Q: Which surface does the antibody Fv cover on this transcriptional regulator from Thermodesulfobacteriota?

The target: MSQRAVEHCIGRLITDDQFRRMAGVSLSRACLQAGIDLTPAEINLLSLLDLGSLAQVSLCLDPGLHRTARRVGQ

The starting Fv: VH: QVQLQQPGTELVKPGASVKLSCKASGYDFNMHEMHWVKQRPGQGLEWIGHILALLDLINYNEKFKRMATLTVDKSSSTAYMQLSSLTSEDSAVYYCARAKAGMAGAMDYWGQGTSVTVSS VL: EIQMTQTTSSLSASLGDRVTISCRASQDILEYLNWYQQKPDGTVKLLIYYTDVLYSGVPSRFSGSGSGTDYSLTISNLEQEDIATYFCQQKLSLSSTFGGGTKLEIK

The predicted pose of the binder on its target:
Amino acid sequence: MSQRAVEHCIGRLITDDQFRRMAGVSLSRACLQAGIDLTPAEINLLSLLDLGSLAQVSLCLDPGLHRTARRVGQ
Amino acid sequence: QVQLQQPGTELVKPGASVKLSCKASGYDFNMHEMHWVKQRPGQGLEWIGHILALLDLINYNEKFKRMATLTVDKSSSTAYMQLSSLTSEDSAVYYCARAKAGMAGAMDYWGQGTSVTVSS
Amino acid sequence: EIQMTQTTSSLSASLGDRVTISCRASQDILEYLNWYQQKPDGTVKLLIYYTDVLYSGVPSRFSGSGSGTDYSLTISNLEQEDIATYFCQQKLSLSSTFGGGTKLEIK
């Protein structure tokens, strides 16, 4: 159960600019709003991820993998 | 209550080394990055590097890589920075600061700084 | 490395004024921009992170804005305690950099 939630959270941090911005303020609140059910220990550990690095990875992804309007022209 | 305690002053001779301490309290030391910042008199802030105690993960500013060494003692919640081969250009205040991921790497608590004076 | 520039090194304003302090990055920093206040005694505090998020306990007269390479800190209704030097910091890259600082004095 938690494995799928951890995978979902990491995926959203890379593919969803708005989720990543919310996580920069509070990962716990971002997960609650997105319906991602993580334990407090999991939230603390995932909060160690470097959001700037994830944002840079996100810029390199195929636009079709983004959850936002960046999929223009499909 | 988060506190970062640093000694106030250090006097060092040119060519010597100094080991600066930053004792943390009031939070889970292992789960937060500790950053080090240099400020020369009347000048701005320079980032030296950081260490994440949980993973022993260290990143340095390339400018400081040859002279600065970051370590931690997890049992005493204390971060250390050793500065080697000191010159007068290294006379500065050195701050430690806690950062937490999830706040865009912002440094939300700072020590009072240690004033290092390198003199003959 | 990403260069951060605060072209105004010092400025003077009156109590109650509204001031804006500018910060420019050498490349797009994707809004990963923080603001710090350093008091004359050397005490450093976080004011704003991620461009416009006010840190807990910071007065609401502080606000941030910007995108791309251009960012600013705005202080409305200046108070005596706002005498300080203000630094921006980019945290997009692991090798973080600070602006040169803007010293604010109240006349």
């Amino acid at each position: 159960m938690s494995q799928r939630a951890v995978e979902h959270c990491i995926g959203r941090l890379i593919t969803d600019d708005q989720f990543r911005r919310m996580a920069g303020v509070s990962l716990s609140r971002a997960c609650l709003q997105a319906g991602i059910d993580l334990t407090p220990a999991e939230i603390n550990l995932l909060s160690l991820l470097d959001l700037g690095s994830l944002a840079q990875v996100s810029l390199c992804l195929d636009p079709g993998l983004h959850r936002t309007a960046r999929r223009v022209g499909q | 209550q988060v506190q970062l305690q640093q000694p106030g002053t250090e006097l060092v001779k040119p060519g010597a080394s100094v080991k600066l301490s930053c004792k943390a309290s009031g939070y889970d030391f292992n789960m937060h990055e500790m950053h080090w910042v240099k400020q020369r008199p009347g000048q701005g802030l320079e980032w030296i590097g950081h260490i994440l105690a949980l993973l022993d993960l260290i990143n340095y500013n390339e400018k400081f890589k040859r002279m600065a060494t970051l370590t931690v003692d997890k049992s005493s919640s204390t971060a250390y920075m050793q500065l080697s081969s000191l010159t007068s250009e290294d006379s500065a205040v050195y701050y430690c600061a806690r950062a937490k991921a999830g706040m865009a790497g912002a440094m939300d608590y700072w020590g009072q700084g240690t004033s290092v004076t390198v003199s003959s | 490395e990403i260069q951060m520039t605060q072209t105004t090194s010092s400025l003077s304003a009156s109590l109650g004024d509204r001031v804006t302090i500018s910060c420019r990055a050498s490349q797009d920093i994707l809004e990963y921009l923080n603001w710090y206040q350093q008091k004359p005694d050397g005490t450093v505090k976080l004011l704003i992170y991620y461009t416009d998020v006010l840190y807990s306990g910071v007065p609401s007269r502080f606000s941030g804005s910007g995108s791309g390479t251009d960012y600013s800190l705005t202080i409305s209704n200046l108070e005596q305690e706002d005498i300080a030097t203000y630094f921006c910091q980019q945290k997009l890259s692991l090798s973080s950099t600070f602006g040169g600082g803007t010293k604010l004095e109240i006349k």

A: It covers a mostly helical patch, from Arg20 to Leu27 and from Asn44 to Leu59, with each chain numbered sequentially. All structures and outcomes here are computed, not measured. The starting design is the first reference.

Q: What does heavy-chain L54E + M103I do?

A: Predicted affinity falls sharply, and no reliable complex emerges. In the reference, Leu54 in CDR-H2 grazes target Leu45 and Leu48, nonpolar neighbors that may suit glutamate poorly. Met103 in CDR-H3 forms a backbone hydrogen bond with target Gly24.

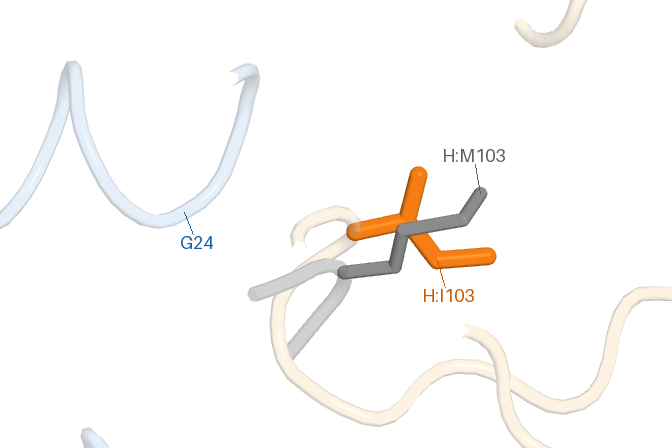
Heavy-chain M103I beside target Gly24, with the old side chain gray, the new one orange and target residues blue. Only one of the repeated predictions is pictured each time, with dashes for its possible hydrogen bonds; a bond that most other predictions lack is treated as absent in the text.

Q: And heavy-chain M31L with light-chain L92N?

A: The calculation strongly disfavors it and leaves the binding mode uncertain. Met31 in CDR-H1 normally rests against target Asn44, Leu45 and Leu48, and Leu92 in CDR-L3 against target Gly52 and Gln56. Either substitution could disturb that packing.

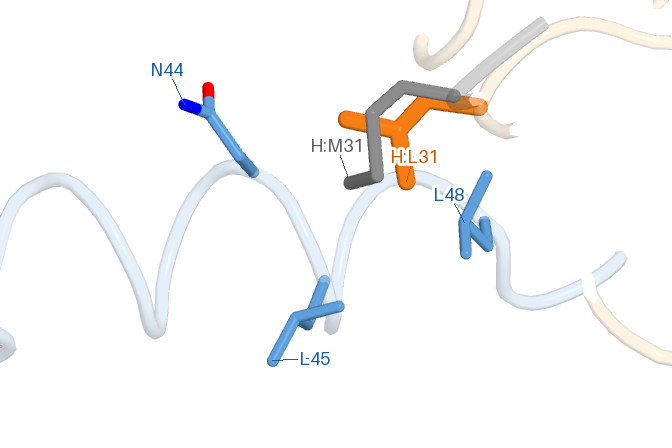
Heavy-chain M31L with target Asn44, Leu45 and Leu48.

Q: What about heavy-chain A101Y + M103T?

A: It is predicted to bind more weakly. Tyr101 in CDR-H3 hydrogen-bonds to target Asn44 and meets Ser47, while light-chain Tyr32 gains a bond to target Arg20. However, heavy-chain positions 31 and 101 both lose target Leu48, and Thr103 lacks the backbone bond to target Gly24. The new polar contacts apparently do not compensate.

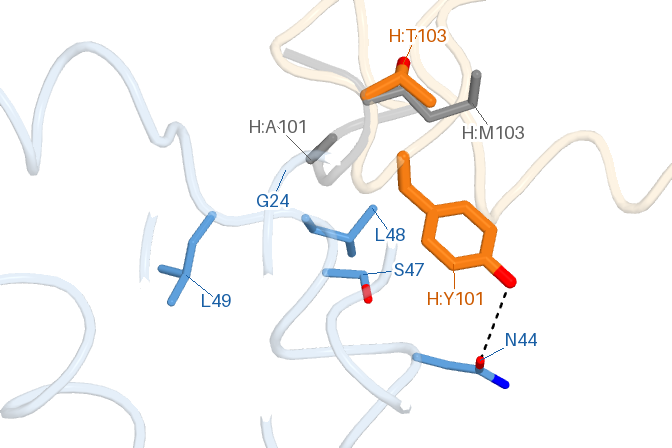
Heavy-chain A101Y + M103T with target Gly24, Asn44, Ser47 and Leu48.

Q: Heavy-chain M103E with light-chain L30V?

A: This is expected to reduce affinity greatly, and the placement is unreliable. Glutamate puts a charge near target Gly24, while valine shortens a CDR-L1 side chain that reaches target Ala55 and Leu59.

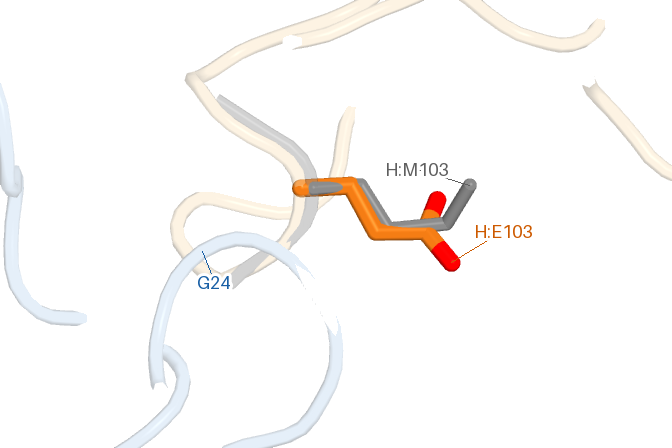
Heavy-chain M103E beside target Gly24.

Q: How does light-chain Y50E + D52G fare?

A: It is predicted to be highly deleterious, with no dependable structure. Both CDR-L2 residues engage target Arg21 in the reference, Tyr50 by packing and Asp52 by a salt bridge. Moving the negative charge to position 50 seems not to replace that arrangement.

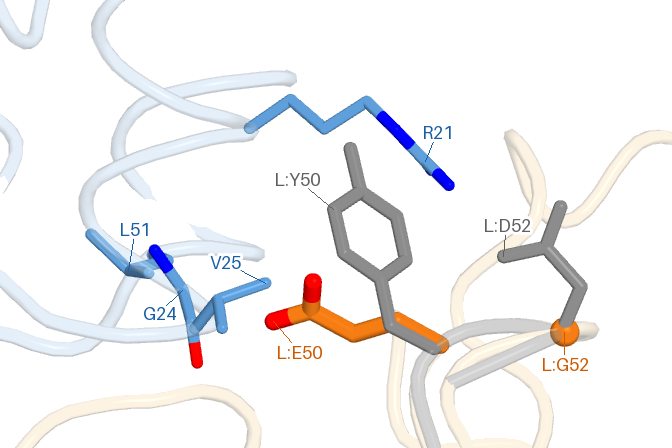
Light-chain Y50E + D52G overlaid on the reference pose, near target Arg21, Gly24 and Val25.

Q: And light-chain Y50N + L92I?

A: Predicted affinity falls. Ile92 keeps target Gly52 and Gln56, exchanging a backbone bond to Gln56 for one with Ser53. Asn50 leaves target Arg21, and the salt bridge from light-chain Asp52 disappears too, suggesting that the ring helps position the arginine.

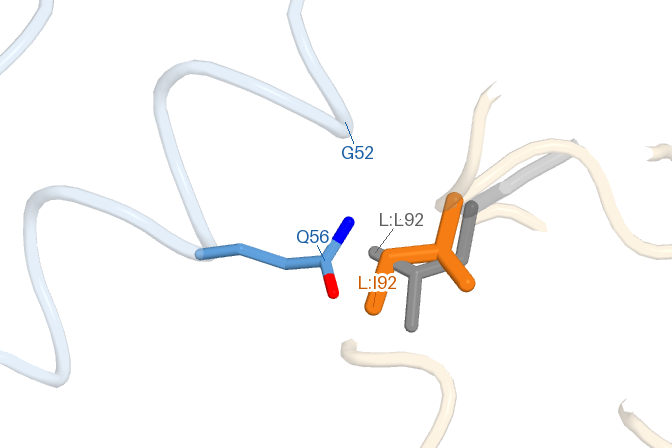
Light-chain L92I with target Gly52 and Gln56.

Q: What happens with heavy-chain L54V + A101I?

A: It is predicted to bind far more weakly. Both positions border target Leu48 and both stay hydrophobic. Without a trustworthy complex, the contacts offer no explanation.

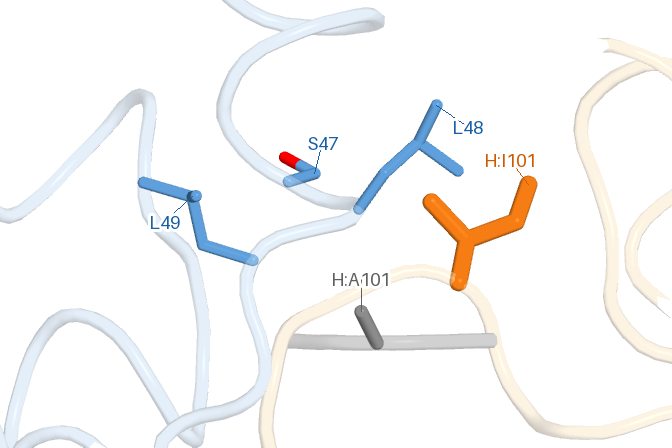
Heavy-chain A101I overlaid on the reference pose, near target Ser47, Leu48 and Leu49.

Q: Light-chain L30I + L92G?

A: The pair is heavily disfavored by the calculation, and its pose is unresolved. Glycine removes the side chain lying against target Gly52 and Gln56, while isoleucine changes the shape offered to target Ala55 and Leu59.

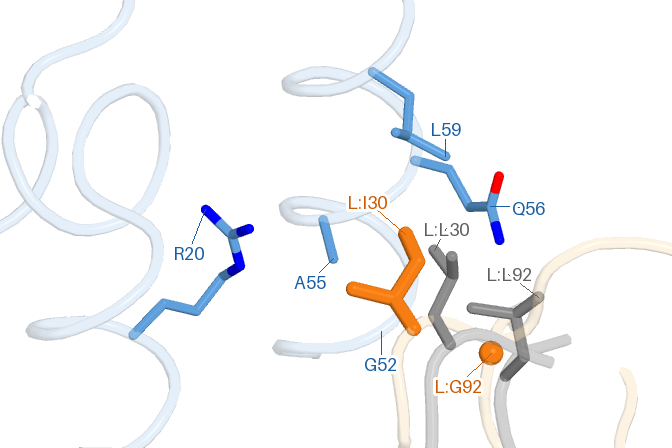
Light-chain L30I + L92G with target Gly52, Ala55, Gln56 and Leu59.

Q: What of light-chain Y32R + Y50F?

A: It is expected to reduce affinity. Phe50 retains target Arg21 and adds Gly24, and light-chain Ser93 gains a bond to target Ser53. Arg32 in CDR-L1 still bonds to the target Leu51 backbone, but gives up packing against Leu51 and Ala55 and approaches Arg20, where like charges probably repel. Light-chain Leu92 also loses target Gly52.

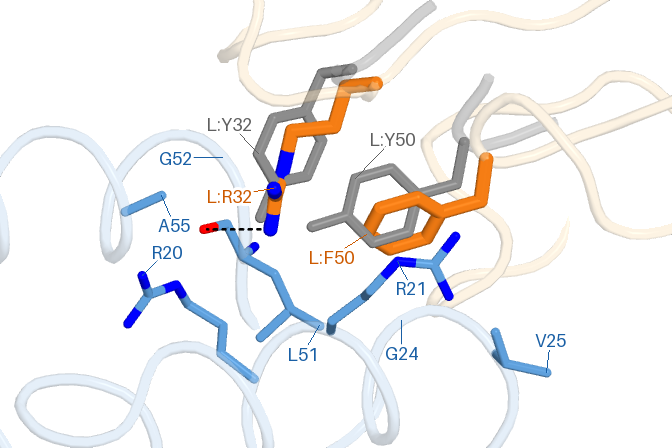
Light-chain Y32R + Y50F with target Arg20, Arg21, Gly24, Leu51 and Ala55.

Q: Heavy-chain A101N with light-chain L92R?

A: Predicted affinity drops steeply, with no credible docking. Both substitutions replace nonpolar side chains with polar ones, which may fit poorly against target Leu48 and Gly52, respectively.

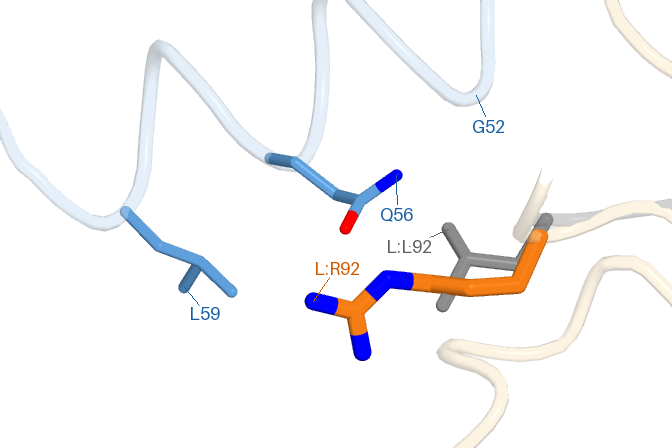
Light-chain L92R overlaid on the reference pose, near target Gly52, Gln56 and Leu59.

Q: How about heavy-chain G102S + A104V with light-chain L30R + Y32D?

A: The variant is predicted to be very deleterious and cannot be placed reliably. It alters CDR-H3 beside target Gly24 and Val25, and puts charges against the nonpolar Leu51, Ala55 and Leu59. The effects cannot be separated.

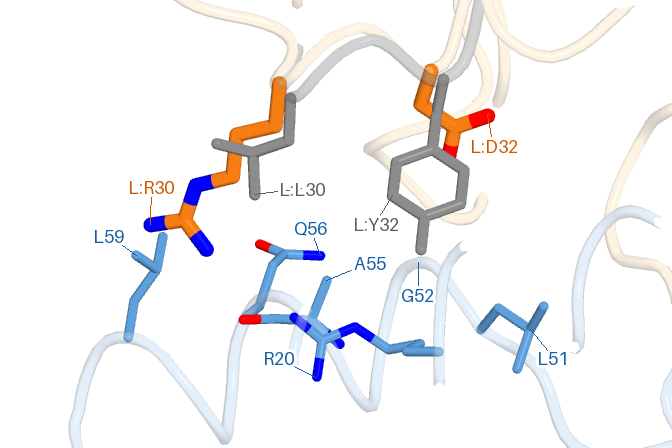
Light-chain L30R + Y32D overlaid on the reference pose, near target Leu51, Ala55 and Leu59.

Q: And heavy-chain A101R + G102L?

A: It is predicted to bind more tightly and becomes the reference. Arg101 keeps contact with target Leu48 and hydrogen-bonds to its backbone. Leu102 gives up glycine's backbone bond with target Val25 but nestles among Gly24, Ser47 and Leu51, plausibly filling space that glycine leaves empty. Either substitution may contribute.

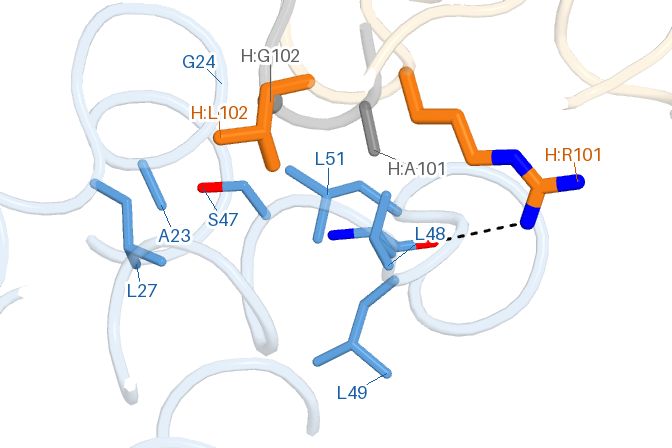
Heavy-chain A101R + G102L with target Gly24, Ser47, Leu48 and Leu51.

Q: What does light-chain Y32F + L94P do?

A: Predicted affinity rises, so both are carried into the reference. Phe32 loses the hydrogen bond to the target Leu51 backbone but still covers Leu51, Gly52 and Ala55, suggesting that the ring matters more than the hydroxyl. Pro94 in CDR-L3 touches target Asp50 less than leucine does. These contacts alone do not explain the gain.

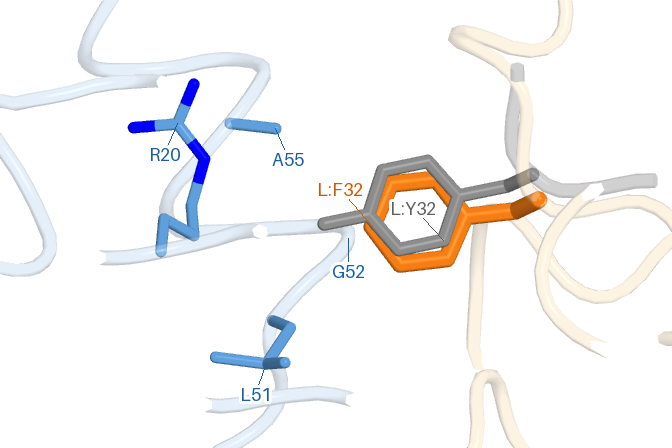
Light-chain Y32F with target Leu51, Gly52 and Ala55.

Q: Light-chain L30A + Y49F?

A: The calculation disfavors it. Framework Phe49 sits closer to target Val25 than tyrosine does, but Ala30 only brushes target Leu59, whereas leucine spans Ala55, Gln56 and Leu59. That lost coverage is the likelier cause.

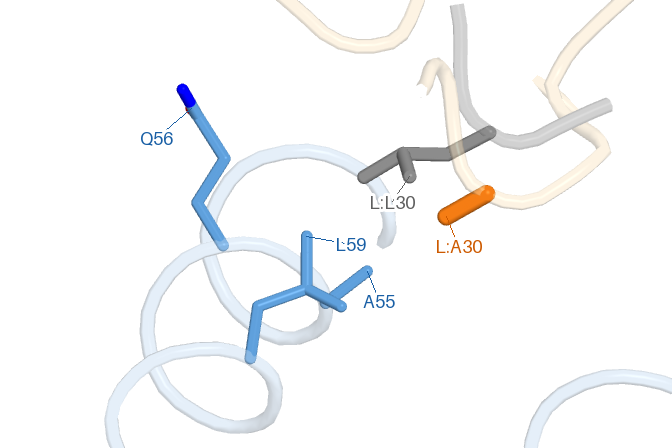
Light-chain L30A with target Ala55, Gln56 and Leu59.

Q: What about heavy-chain L54V + R101V with light-chain E31L + K91R?

A: This is expected to enhance affinity, and all four enter the reference. Val54 meets target Leu48 more fully, so L54V is tolerated in this setting. Val101 loses the bond to the target Leu48 backbone but contacts Leu48 and Asp50. Leu31 trades a salt bridge with target Arg21 for packing against it. Arg91 restores a salt bridge to target Asp50, which Lys91 makes at the start but no longer holds, and light-chain Leu92 regains its backbone bond to target Gln56. No single substitution can be credited.

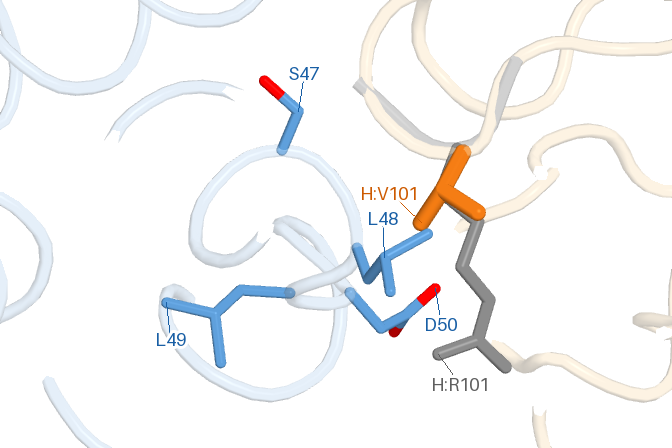
Heavy-chain R101V with target Ser47, Leu48 and Asp50.

Q: Heavy-chain L52G + L102H with light-chain D52E + V53Y?

A: It is predicted to bind much more weakly. Heavy-chain Gly52 abandons target Leu48, and His102 keeps target Ser47 but loses Leu27 and Leu51. Light-chain Tyr53 still meets target Val25, but the Arg21 salt bridge from position 52 and the backbone bond from Tyr50 both vanish. Hydrophobic and polar losses probably add up.

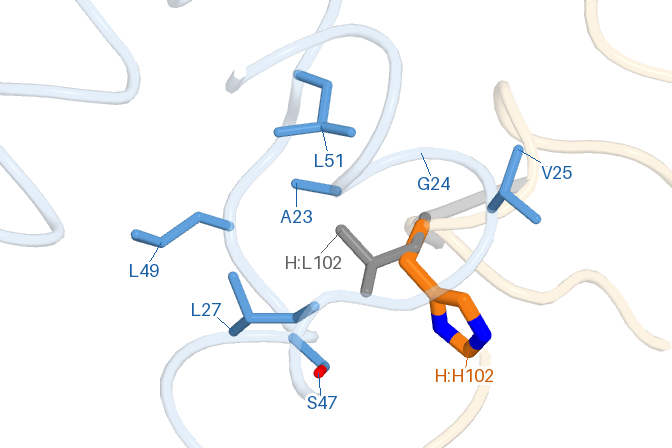
Heavy-chain L102H with target Leu27, Ser47 and Leu51.

Q: And heavy-chain M31T + L102V with light-chain F32Y + Y50E?

A: Predicted affinity falls a long way, leaving the complex ill-defined. Thr31 and Val102 are shorter and may not reach target Leu48 and Leu27, respectively. Tyr32 restores the hydroxyl, while Glu50 removes the ring beside target Arg21.

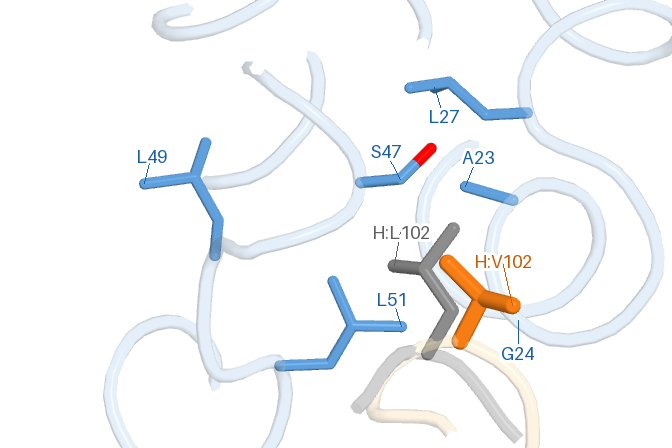
Heavy-chain L102V overlaid on the reference pose, near target Leu27, Ser47 and Leu51.

Q: How does heavy-chain L102Y with light-chain Y50E fare?

A: It is strongly disfavored by the calculation, with no convincing pose. Tyrosine may be too bulky between target Leu27, Ser47 and Leu51, but Y50E accompanies a large predicted loss wherever it appears and could account for this one.

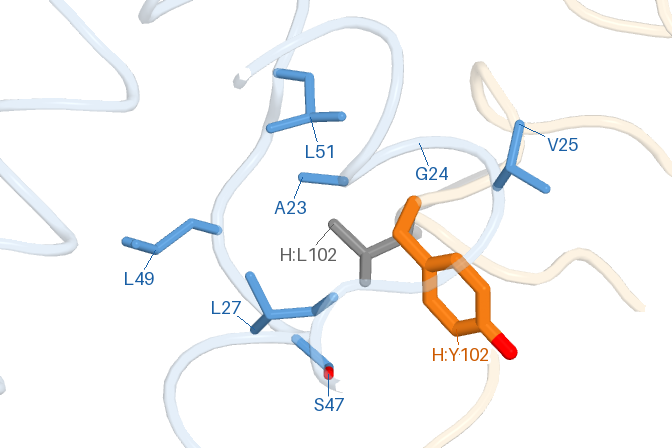
Heavy-chain L102Y overlaid on the reference pose, near target Leu27, Ser47 and Leu51.

Q: Which design is best overall?

A: The one carrying heavy-chain L54V + A101V + G102L and light-chain E31L + Y32F + K91R + L94P. It is predicted to bind far more tightly than the start, with a confidently modelled interface.

Its sequence: VH: QVQLQQPGTELVKPGASVKLSCKASGYDFNMHEMHWVKQRPGQGLEWIGHILAVLDLINYNEKFKRMATLTVDKSSSTAYMQLSSLTSEDSAVYYCARAKVLMAGAMDYWGQGTSVTVSS VL: EIQMTQTTSSLSASLGDRVTISCRASQDILLFLNWYQQKPDGTVKLLIYYTDVLYSGVPSRFSGSGSGTDYSLTISNLEQEDIATYFCQQRLSPSSTFGGGTKLEIK

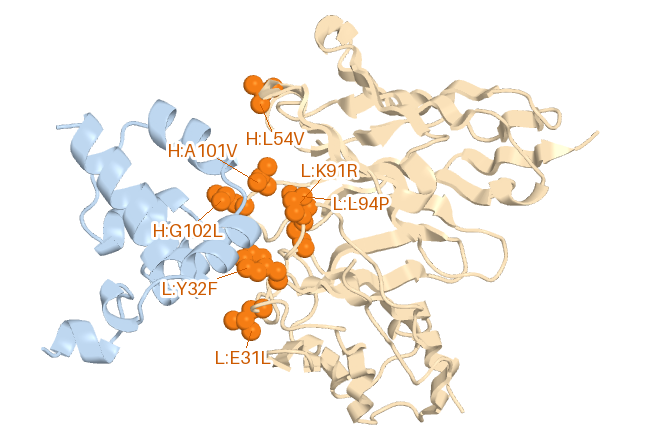
The final complex, with the target pale blue, the binder pale orange and side chains that differ from the start as orange spheres.

Q: What does this target want from a binder?

A: The predictions favor broad hydrophobic coverage. Heavy-chain Met31, Leu52, Val54 and Val101 surround target Leu48, and heavy-chain Leu102 fits between target Leu27, Ser47 and Leu51. Light-chain Leu30, Phe32 and Leu92 cover the target helix from Leu51 to Leu59, while light-chain Val53 meets target Val25.

They also favor two charge pairs: light-chain Arg91 with target Asp50, and light-chain Asp52 with target Arg21, which is flanked by light-chain Leu31 and an aromatic ring at position 50.

Substitutions are only tested in combination, so individual roles are inferred. Still, the predictions argue against shrinking or charging light-chain positions 30 and 92, placing a charge at light-chain 32, removing the ring at light-chain 50, and replacing heavy-chain Leu102 or Met103. Extra hydrogen bonds seem a poor trade for lost packing.